Scientist: The target is a bacterial protein annotated as transcriptional modulator of MazE/toxin MazF. Its sequence is: MRNAGDVVLFRFPQADLAEGKLRPALLLGKLPGEFDDWLTCMVSSQTRHYLPDFDEIVQEGDPDFARSGLKLESVIRVGRLAVIEGDHLLGEVGRITDERLKRIKRHLADWVLE

The binder is an antibody Fv, numbered sequentially along each chain, and starts as: VH: QVQLQESGPGLVKPSETLSLTCTVSGFPVNDQQNHWVRQAPGKGLEWLGVILPSGTTYYNTPFTSRLTISVDTSKNQFSLKLSSVTAADTAVYYCAREDDWALEHWGQGTLVTVSS VL: EIVLTQSPDFQSVTPKEKVTITCRASQSVSILLHWYQQKPDQSPKLLIKHINTLMSGIPSRFSGSGSGTDFTLTINSLEAEDAATYYCQQSLGDPYTFGQGTKLEIK

The predicted pose of the binder on its target:
Amino acid sequence: MRNAGDVVLFRFPQADLAEGKLRPALLLGKLPGEFDDWLTCMVSSQTRHYLPDFDEIVQEGDPDFARSGLKLESVIRVGRLAVIEGDHLLGEVGRITDERLKRIKRHLADWVLE
Amino acid sequence: QVQLQESGPGLVKPSETLSLTCTVSGFPVNDQQNHWVRQAPGKGLEWLGVILPSGTTYYNTPFTSRLTISVDTSKNQFSLKLSSVTAADTAVYYCAREDDWALEHWGQGTLVTVSS
Amino acid sequence: EIVLTQSPDFQSVTPKEKVTITCRASQSVSILLHWYQQKPDQSPKLLIKHINTLMSGIPSRFSGSGSGTDFTLTINSLEAEDAATYYCQQSLGDPYTFGQGTKLEIK
Repeated sequence: MRNAGDVVLFRFPQADLAEGKLRPALLLGKLPGEFDDWLTCMVSSQTRHYLPDFDEIVQEGDPDFARSGLKLESVIRVGRLAVIEGDHLLGEVGRITDERLKRIKRHLADWVLE
Repeated sequence: QVQLQESGPGLVKPSETLSLTCTVSGFPVNDQQNHWVRQAPGKGLEWLGVILPSGTTYYNTPFTSRLTISVDTSKNQFSLKLSSVTAADTAVYYCAREDDWALEHWGQGTLVTVSS
Repeated sequence: EIVLTQSPDFQSVTPKEKVTITCRASQSVSILLHWYQQKPDQSPKLLIKHINTLMSGIPSRFSGSGSGTDFTLTINSLEAEDAATYYCQQSLGDPYTFGQGTKLEIK
């Protein structure tokens, strides 16, 4: 069962026969309504894109690094939102701490209300 | 095309250090996770450890005190040192490169025999 | 540590028959379960990644299935060249682990 705070793998559909690589995303929440749609943040190993006081970085020494399932130091890009259908969420690999999830939601909500 | 090739001595004396190098072609050594895996004669595959692009290493528990994995980006190589070897360390040693969450690329393997 | 247990350890099979090899994980590995083929005196070769993604150049008679903790490698019409040892492997947990292997021989 999927929950907010889960780190999941997904793959965008491609028009050609080439197979896309698996990418991690953070689940923020299921959208209201009857459809299985999830609001997500993109997760990237490109740490140069980190925005202080907005994004979160999961570092190799953090208490949730191992349990997140992330293999590398990664940035959770709080402003890189996507709605992903549940059928495109291929599997859960871990989760972040509840404390980190709350920070992310707070930063996103504050930004949207500006 | 990614290619990996192990090199190093095939014979090591007990109590000495086994030292191997994996040369990577086609991609920078430090853009993905690189692994060492071994296989004792007639036995299954045993994961030894990994070095991340950051230089951070993780070692399988039995090897934590004896194993060192390192990288040399100028030569596009990563290496294994296993100290205090015994006959139980006789195996074929493989280097492997992770891509897309799987060990997609493997070297051809090199047999290391630990014997007096 | 996530233990992967394969079954059977060994199987002698007739060409053109269907073969199934199972892999059971001691805890969920999500979709990060992969299958390797190793022929005598050769390196392992990745056949299937992410449970069911067939690698380029691998014959379509190979397929993978399963979820979470229970996985299967299937060879639908065995060829003589498929005689090898097959390993499942997980890349979710630290350490990475392999199953003990399944040796497949042709009658």

Where does it sit?

Colleague: Across strands and loops. Its heavy-chain CDR2 meets the target's E60 and L72, its heavy-chain CDR3 and light-chain CDR1 cover the target's L9 and L22, and both chains reach the target's K71. All structures and binding effects here are computed, not measured.

Scientist: Is heavy-chain D100N an upgrade over the starting design?

Colleague: No, it's predicted to be a sideways move. This CDR3 aspartate rests against target K21 and hydrogen-bonds to target L22's backbone. Asparagine only brushes them, and the neighbouring heavy-chain D99 loses its salt bridge. New packing elsewhere, on target F65 and P24, may compensate.

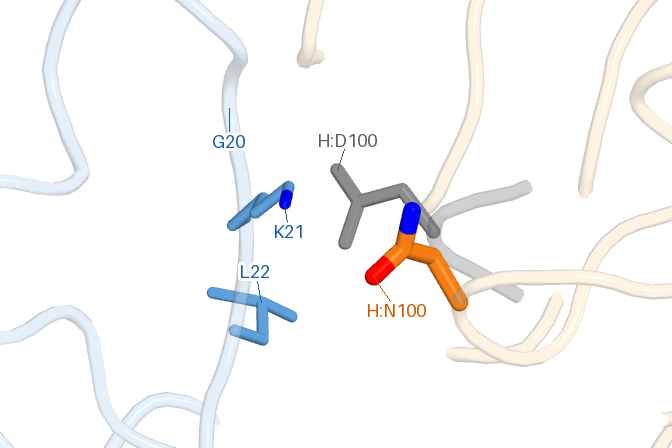
Heavy-chain D100N beside target G20, K21 and L22, with the old side chain gray, the new one orange and target residues blue. Each close-up shows one of several predicted models, with close polar atoms joined by dashes; the text counts only contacts that most of the models share.

Scientist: True or false: the heavy-chain W101Q mutant would outperform the starting design.

Colleague: False, it's expected to underperform. The CDR3 tryptophan lies against target L9, L22 and K71, whereas glutamine merely grazes L9 and K71. A smaller, polar side chain probably can't cover this greasy patch as the broad ring does.

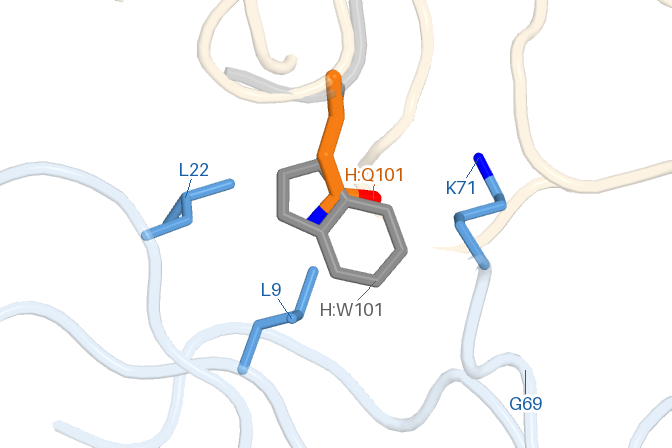
Heavy-chain W101Q with target L9, L22, G69 and K71.

Scientist: Is complex formation favoured or disfavoured by light-chain S30Y?

Colleague: Disfavoured, in the prediction. This CDR1 position trades a hydrogen bond to target E92's backbone for packing along target E92, V93 and G94. Heavy-chain D100 also loses its contacts, so the bulky ring may shift how the antibody sits.

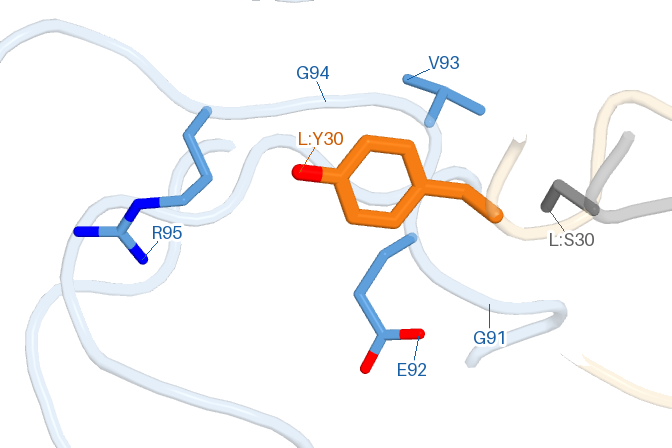
Light-chain S30Y with target E92, V93 and G94.

Scientist: Would light-chain T53R make the binder better?

Colleague: Probably, yes, and it becomes the best design so far. The CDR2 threonine hardly reaches target R11 and E19. Arginine puts a positive charge near the likewise positive R11, and heavy-chain Q33 loses its hydrogen bond to target K71's backbone. These contacts don't explain the predicted gain.

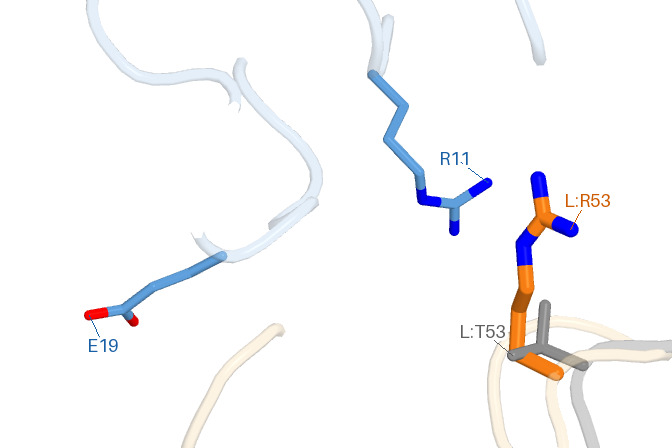
Light-chain T53R with target R11 and E19.

Scientist: With that arginine kept, what's the likely effect of light-chain L32M?

Colleague: A large predicted loss in binding. The CDR1 leucine sits against target L9, while methionine only skims target L9 and V93. Both side chains are hydrophobic, which suggests that leucine's branched shape is what fits.

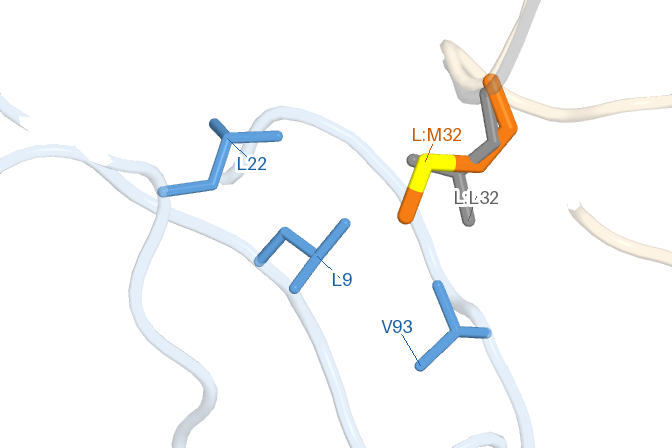
Light-chain L32M with target L9, L22 and V93.

Scientist: Is light-chain S30E an upgrade over the best design so far?

Colleague: No, it's modelled as a sideways move, so serine stays. Glutamate keeps the hydrogen bond to target E92's backbone, which tyrosine loses, and adds packing on target G91 and E92. Repulsion from E92's own negative charge may cancel any benefit.

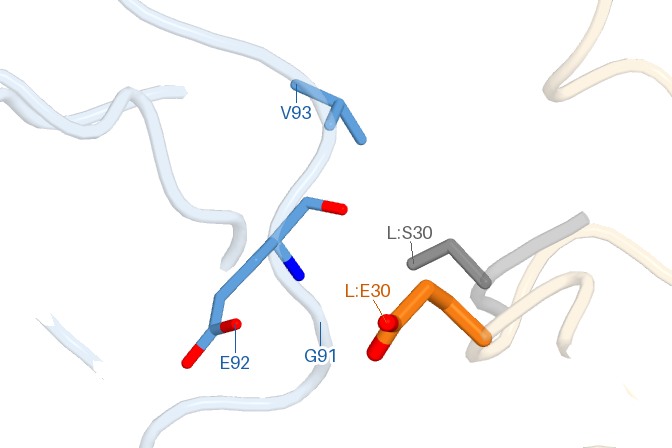
Light-chain S30E with target G91, E92 and V93.

Scientist: True or false: the light-chain Y96M mutant would outperform the best design so far.

Colleague: False, it's predicted to underperform. The CDR3 tyrosine has a glancing contact with target K71, and methionine makes no lasting contact. Heavy-chain L52 also comes away from target E60, so the ring may help position the surrounding loops.

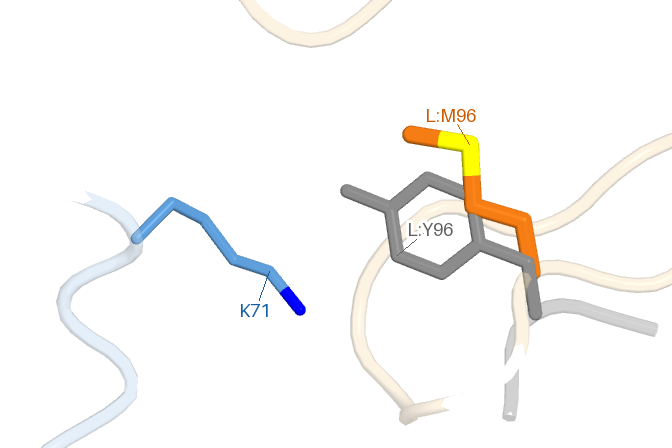
Light-chain Y96M with target K71.

Scientist: Does heavy-chain Q33E favour or disfavour complex formation?

Colleague: It's computed to disfavour it. The CDR1 glutamine leans on target L72, while glutamate only brushes target K71. That lysine gains a salt bridge to heavy-chain E98 but loses its hydrogen bonds to the light-chain S91 and L92 backbones. The extra charge may draw it out of position.

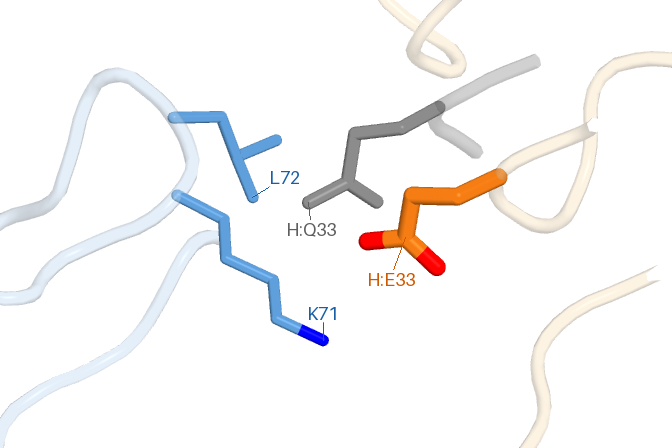
Heavy-chain Q33E with target K71 and L72.

Scientist: Would light-chain Y96V make the binder better?

Colleague: Probably not; the prediction looks worse. Valine gives up tyrosine's faint contact with target K71, and the light-chain L92 backbone loses its hydrogen bond to that lysine. As with methionine, a smaller hydrophobic side chain seems unable to replace the ring.

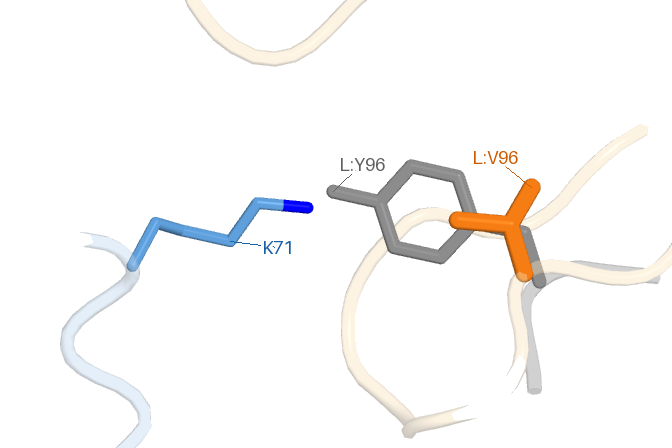
Light-chain Y96V with target K71.

Scientist: What's the likely effect of heavy-chain Y58T?

Colleague: A predicted gain in binding, so this mutation is carried forward. The CDR2 tyrosine just grazes target E60 and F65, and threonine has no persistent contact. Removing bulk might let the loop settle, but the contacts give no clear reason.

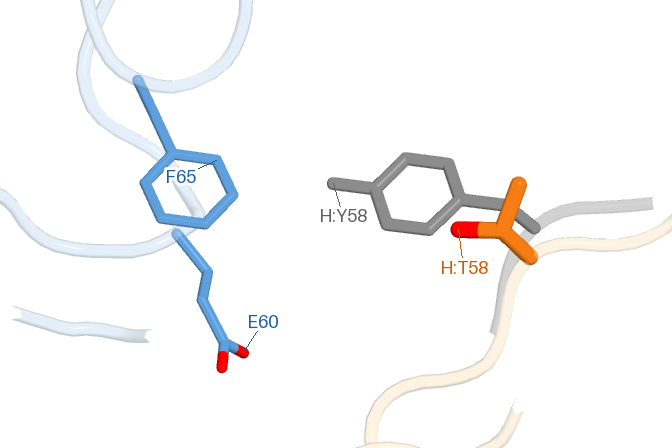
Heavy-chain Y58T with target E60 and F65.

Scientist: Is heavy-chain W101S an upgrade over that design?

Colleague: No, it's a predicted downgrade. Here tryptophan covers target L9, L22 and K71 and hydrogen-bonds to L22's backbone. Serine sustains none of this, and light-chain S91 loses its backbone bond to target K71. Like the glutamine mutant, this points to a need for the large ring.

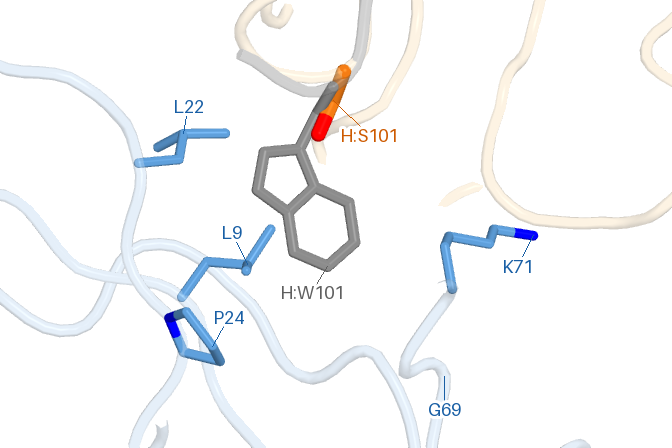
Heavy-chain W101S with target L9, L22, P24, G69 and K71.

Scientist: True or false: the heavy-chain L52E mutant would outperform the best design so far.

Colleague: False, it's expected to underperform by a wide margin. The CDR2 leucine nestles against target E60 and L72, whereas glutamate scarcely reaches target K71 and L72. It probably pays both for the lost packing and for bringing a negative charge towards E60.

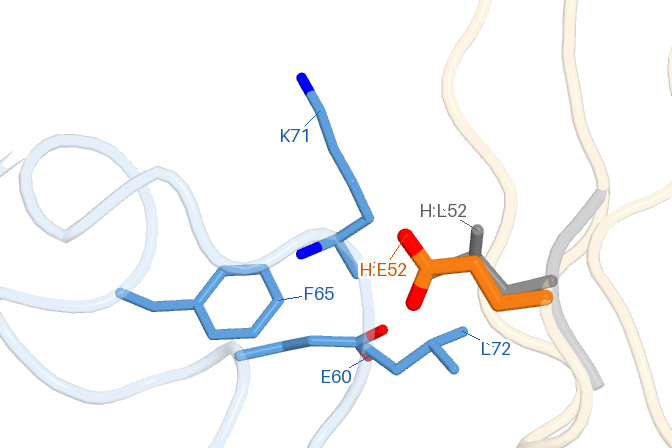
Heavy-chain L52E with target E60, F65, K71 and L72.

Scientist: Is complex formation favoured or disfavoured by heavy-chain S54W?

Colleague: Strongly disfavoured, as modelled. The CDR2 serine hydrogen-bonds to target E60. Tryptophan drops that bond and lies against target L72 and E73 instead. Packing seems a poor substitute for a polar partner at this acidic patch.

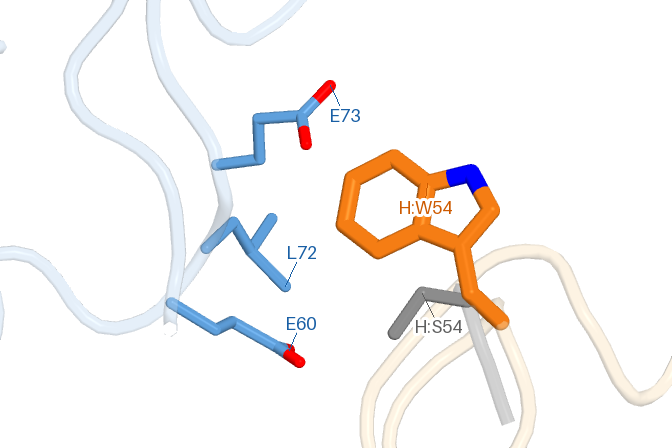
Heavy-chain S54W with target E60, L72 and E73.

Scientist: Would heavy-chain S54R make the binder better?

Colleague: Probably, yes; predicted binding improves, and this becomes the best design so far. Like serine, arginine hydrogen-bonds to target E60, now through its backbone. It also packs against E60 and forms a salt bridge with target E73. A long, positive side chain plausibly suits these two acids, so size alone is unlikely to be tryptophan's problem.

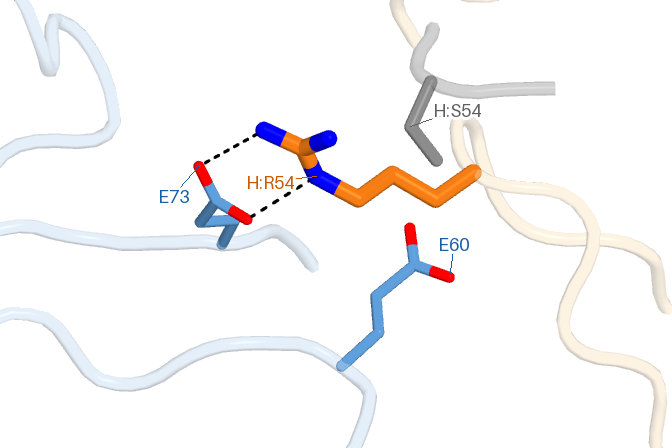
Heavy-chain S54R with target E60 and E73.

Scientist: What's the likely effect of adding heavy-chain G55S?

Colleague: No real change is predicted, so glycine stays. Either residue makes only marginal contact with target E60, and this CDR2 position appears to have room for a small side chain without gaining from it.

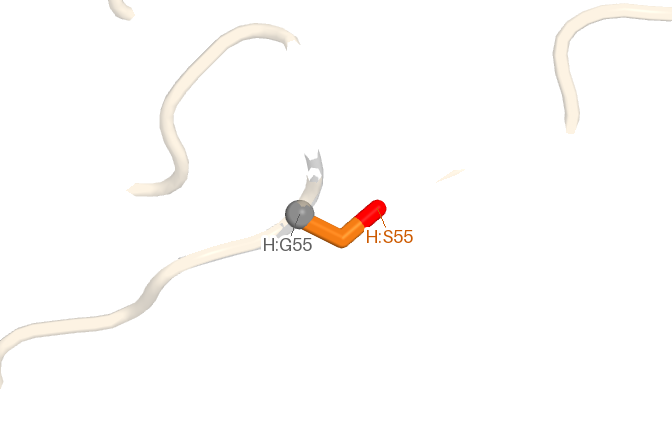
Close-up of heavy-chain G55S, with no target residue near enough to draw.

Scientist: Is heavy-chain T56S an upgrade over the best design so far?

Colleague: No, it's computed to be a sideways move, and threonine stays. At this CDR2 position both residues pack against target E60 and hydrogen-bond to it through backbone and side chain. The shared hydroxyl probably matters more than threonine's methyl group.

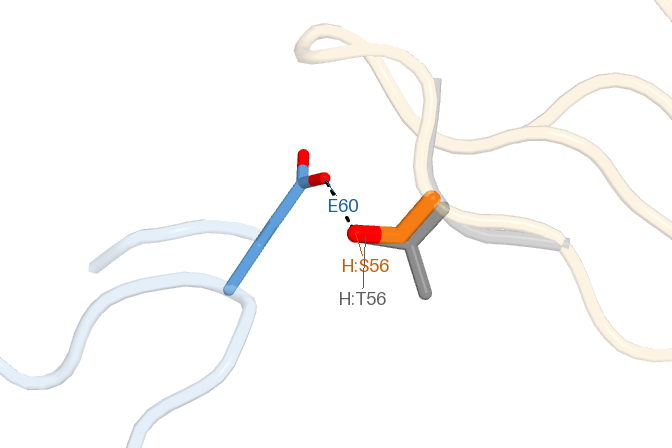
Heavy-chain T56S with target E60.

Scientist: True or false: the light-chain R53L mutant would outperform the best design so far.

Colleague: False, the two are predicted to tie, so arginine stays. In this design it rests on target E19 and hydrogen-bonds to the backbones of target E19 and G20, though still close to the positive target R11. Leucine merely brushes R11. Lost bonds and relieved repulsion may balance out.

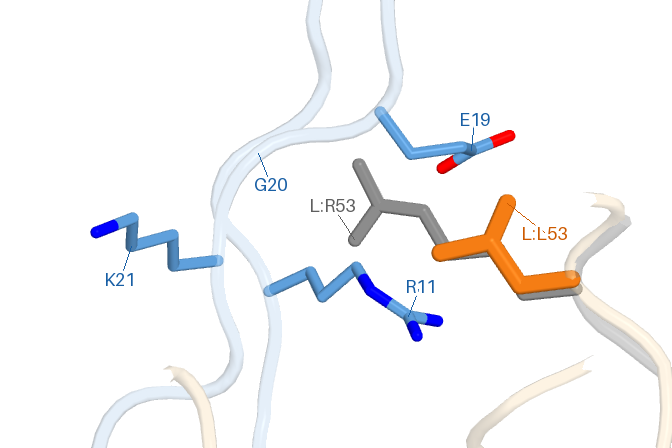
Light-chain R53L with target R11, E19, G20 and K21.

Scientist: Which design is best overall?

Colleague: The one combining light-chain T53R with heavy-chain Y58T and S54R. It's predicted to bind far better than the start, with a confidently modelled interface. Its sequence is: VH: QVQLQESGPGLVKPSETLSLTCTVSGFPVNDQQNHWVRQAPGKGLEWLGVILPRGTTTYNTPFTSRLTISVDTSKNQFSLKLSSVTAADTAVYYCAREDDWALEHWGQGTLVTVSS VL: EIVLTQSPDFQSVTPKEKVTITCRASQSVSILLHWYQQKPDQSPKLLIKHINRLMSGIPSRFSGSGSGTDFTLTINSLEAEDAATYYCQQSLGDPYTFGQGTKLEIK

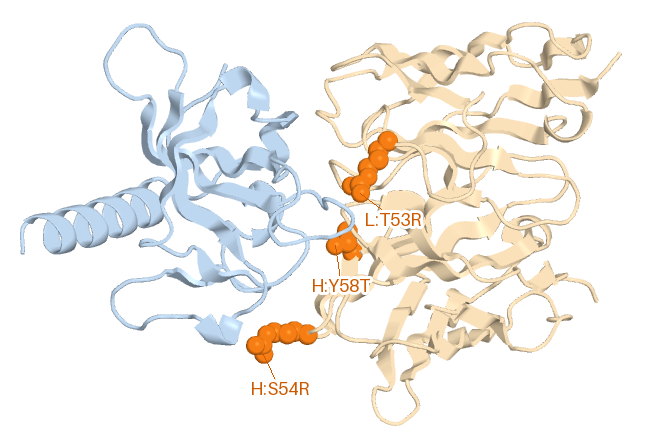
The final complex, with the target pale blue, the binder pale orange and side chains that differ from the start as orange spheres.

Scientist: So what does this target want from a binder?

Colleague: The predictions favour well-fitted hydrophobic side chains: tryptophan at heavy-chain 101 over target L9 and L22, and leucine at light-chain 32 against target L9. Around target K71, they favour neutral glutamine at heavy-chain 33 and tyrosine at light-chain 96, which hydrogen-bonds to that lysine in the final model.

Near target E60 and E73, they favour leucine at heavy-chain 52, arginine at heavy-chain 54, threonine or serine at heavy-chain 56, and threonine over tyrosine at heavy-chain 58. Light-chain 53 accepts arginine or leucine, and light-chain 30 accepts serine or glutamate, both of which bond to target E92's backbone.

They argue against shrinking heavy-chain W101 or light-chain Y96, against glutamate at heavy-chain 33 or 52, against methionine at light-chain 32, and against trading a hydrogen bond for an aromatic ring at heavy-chain 54 or light-chain 30.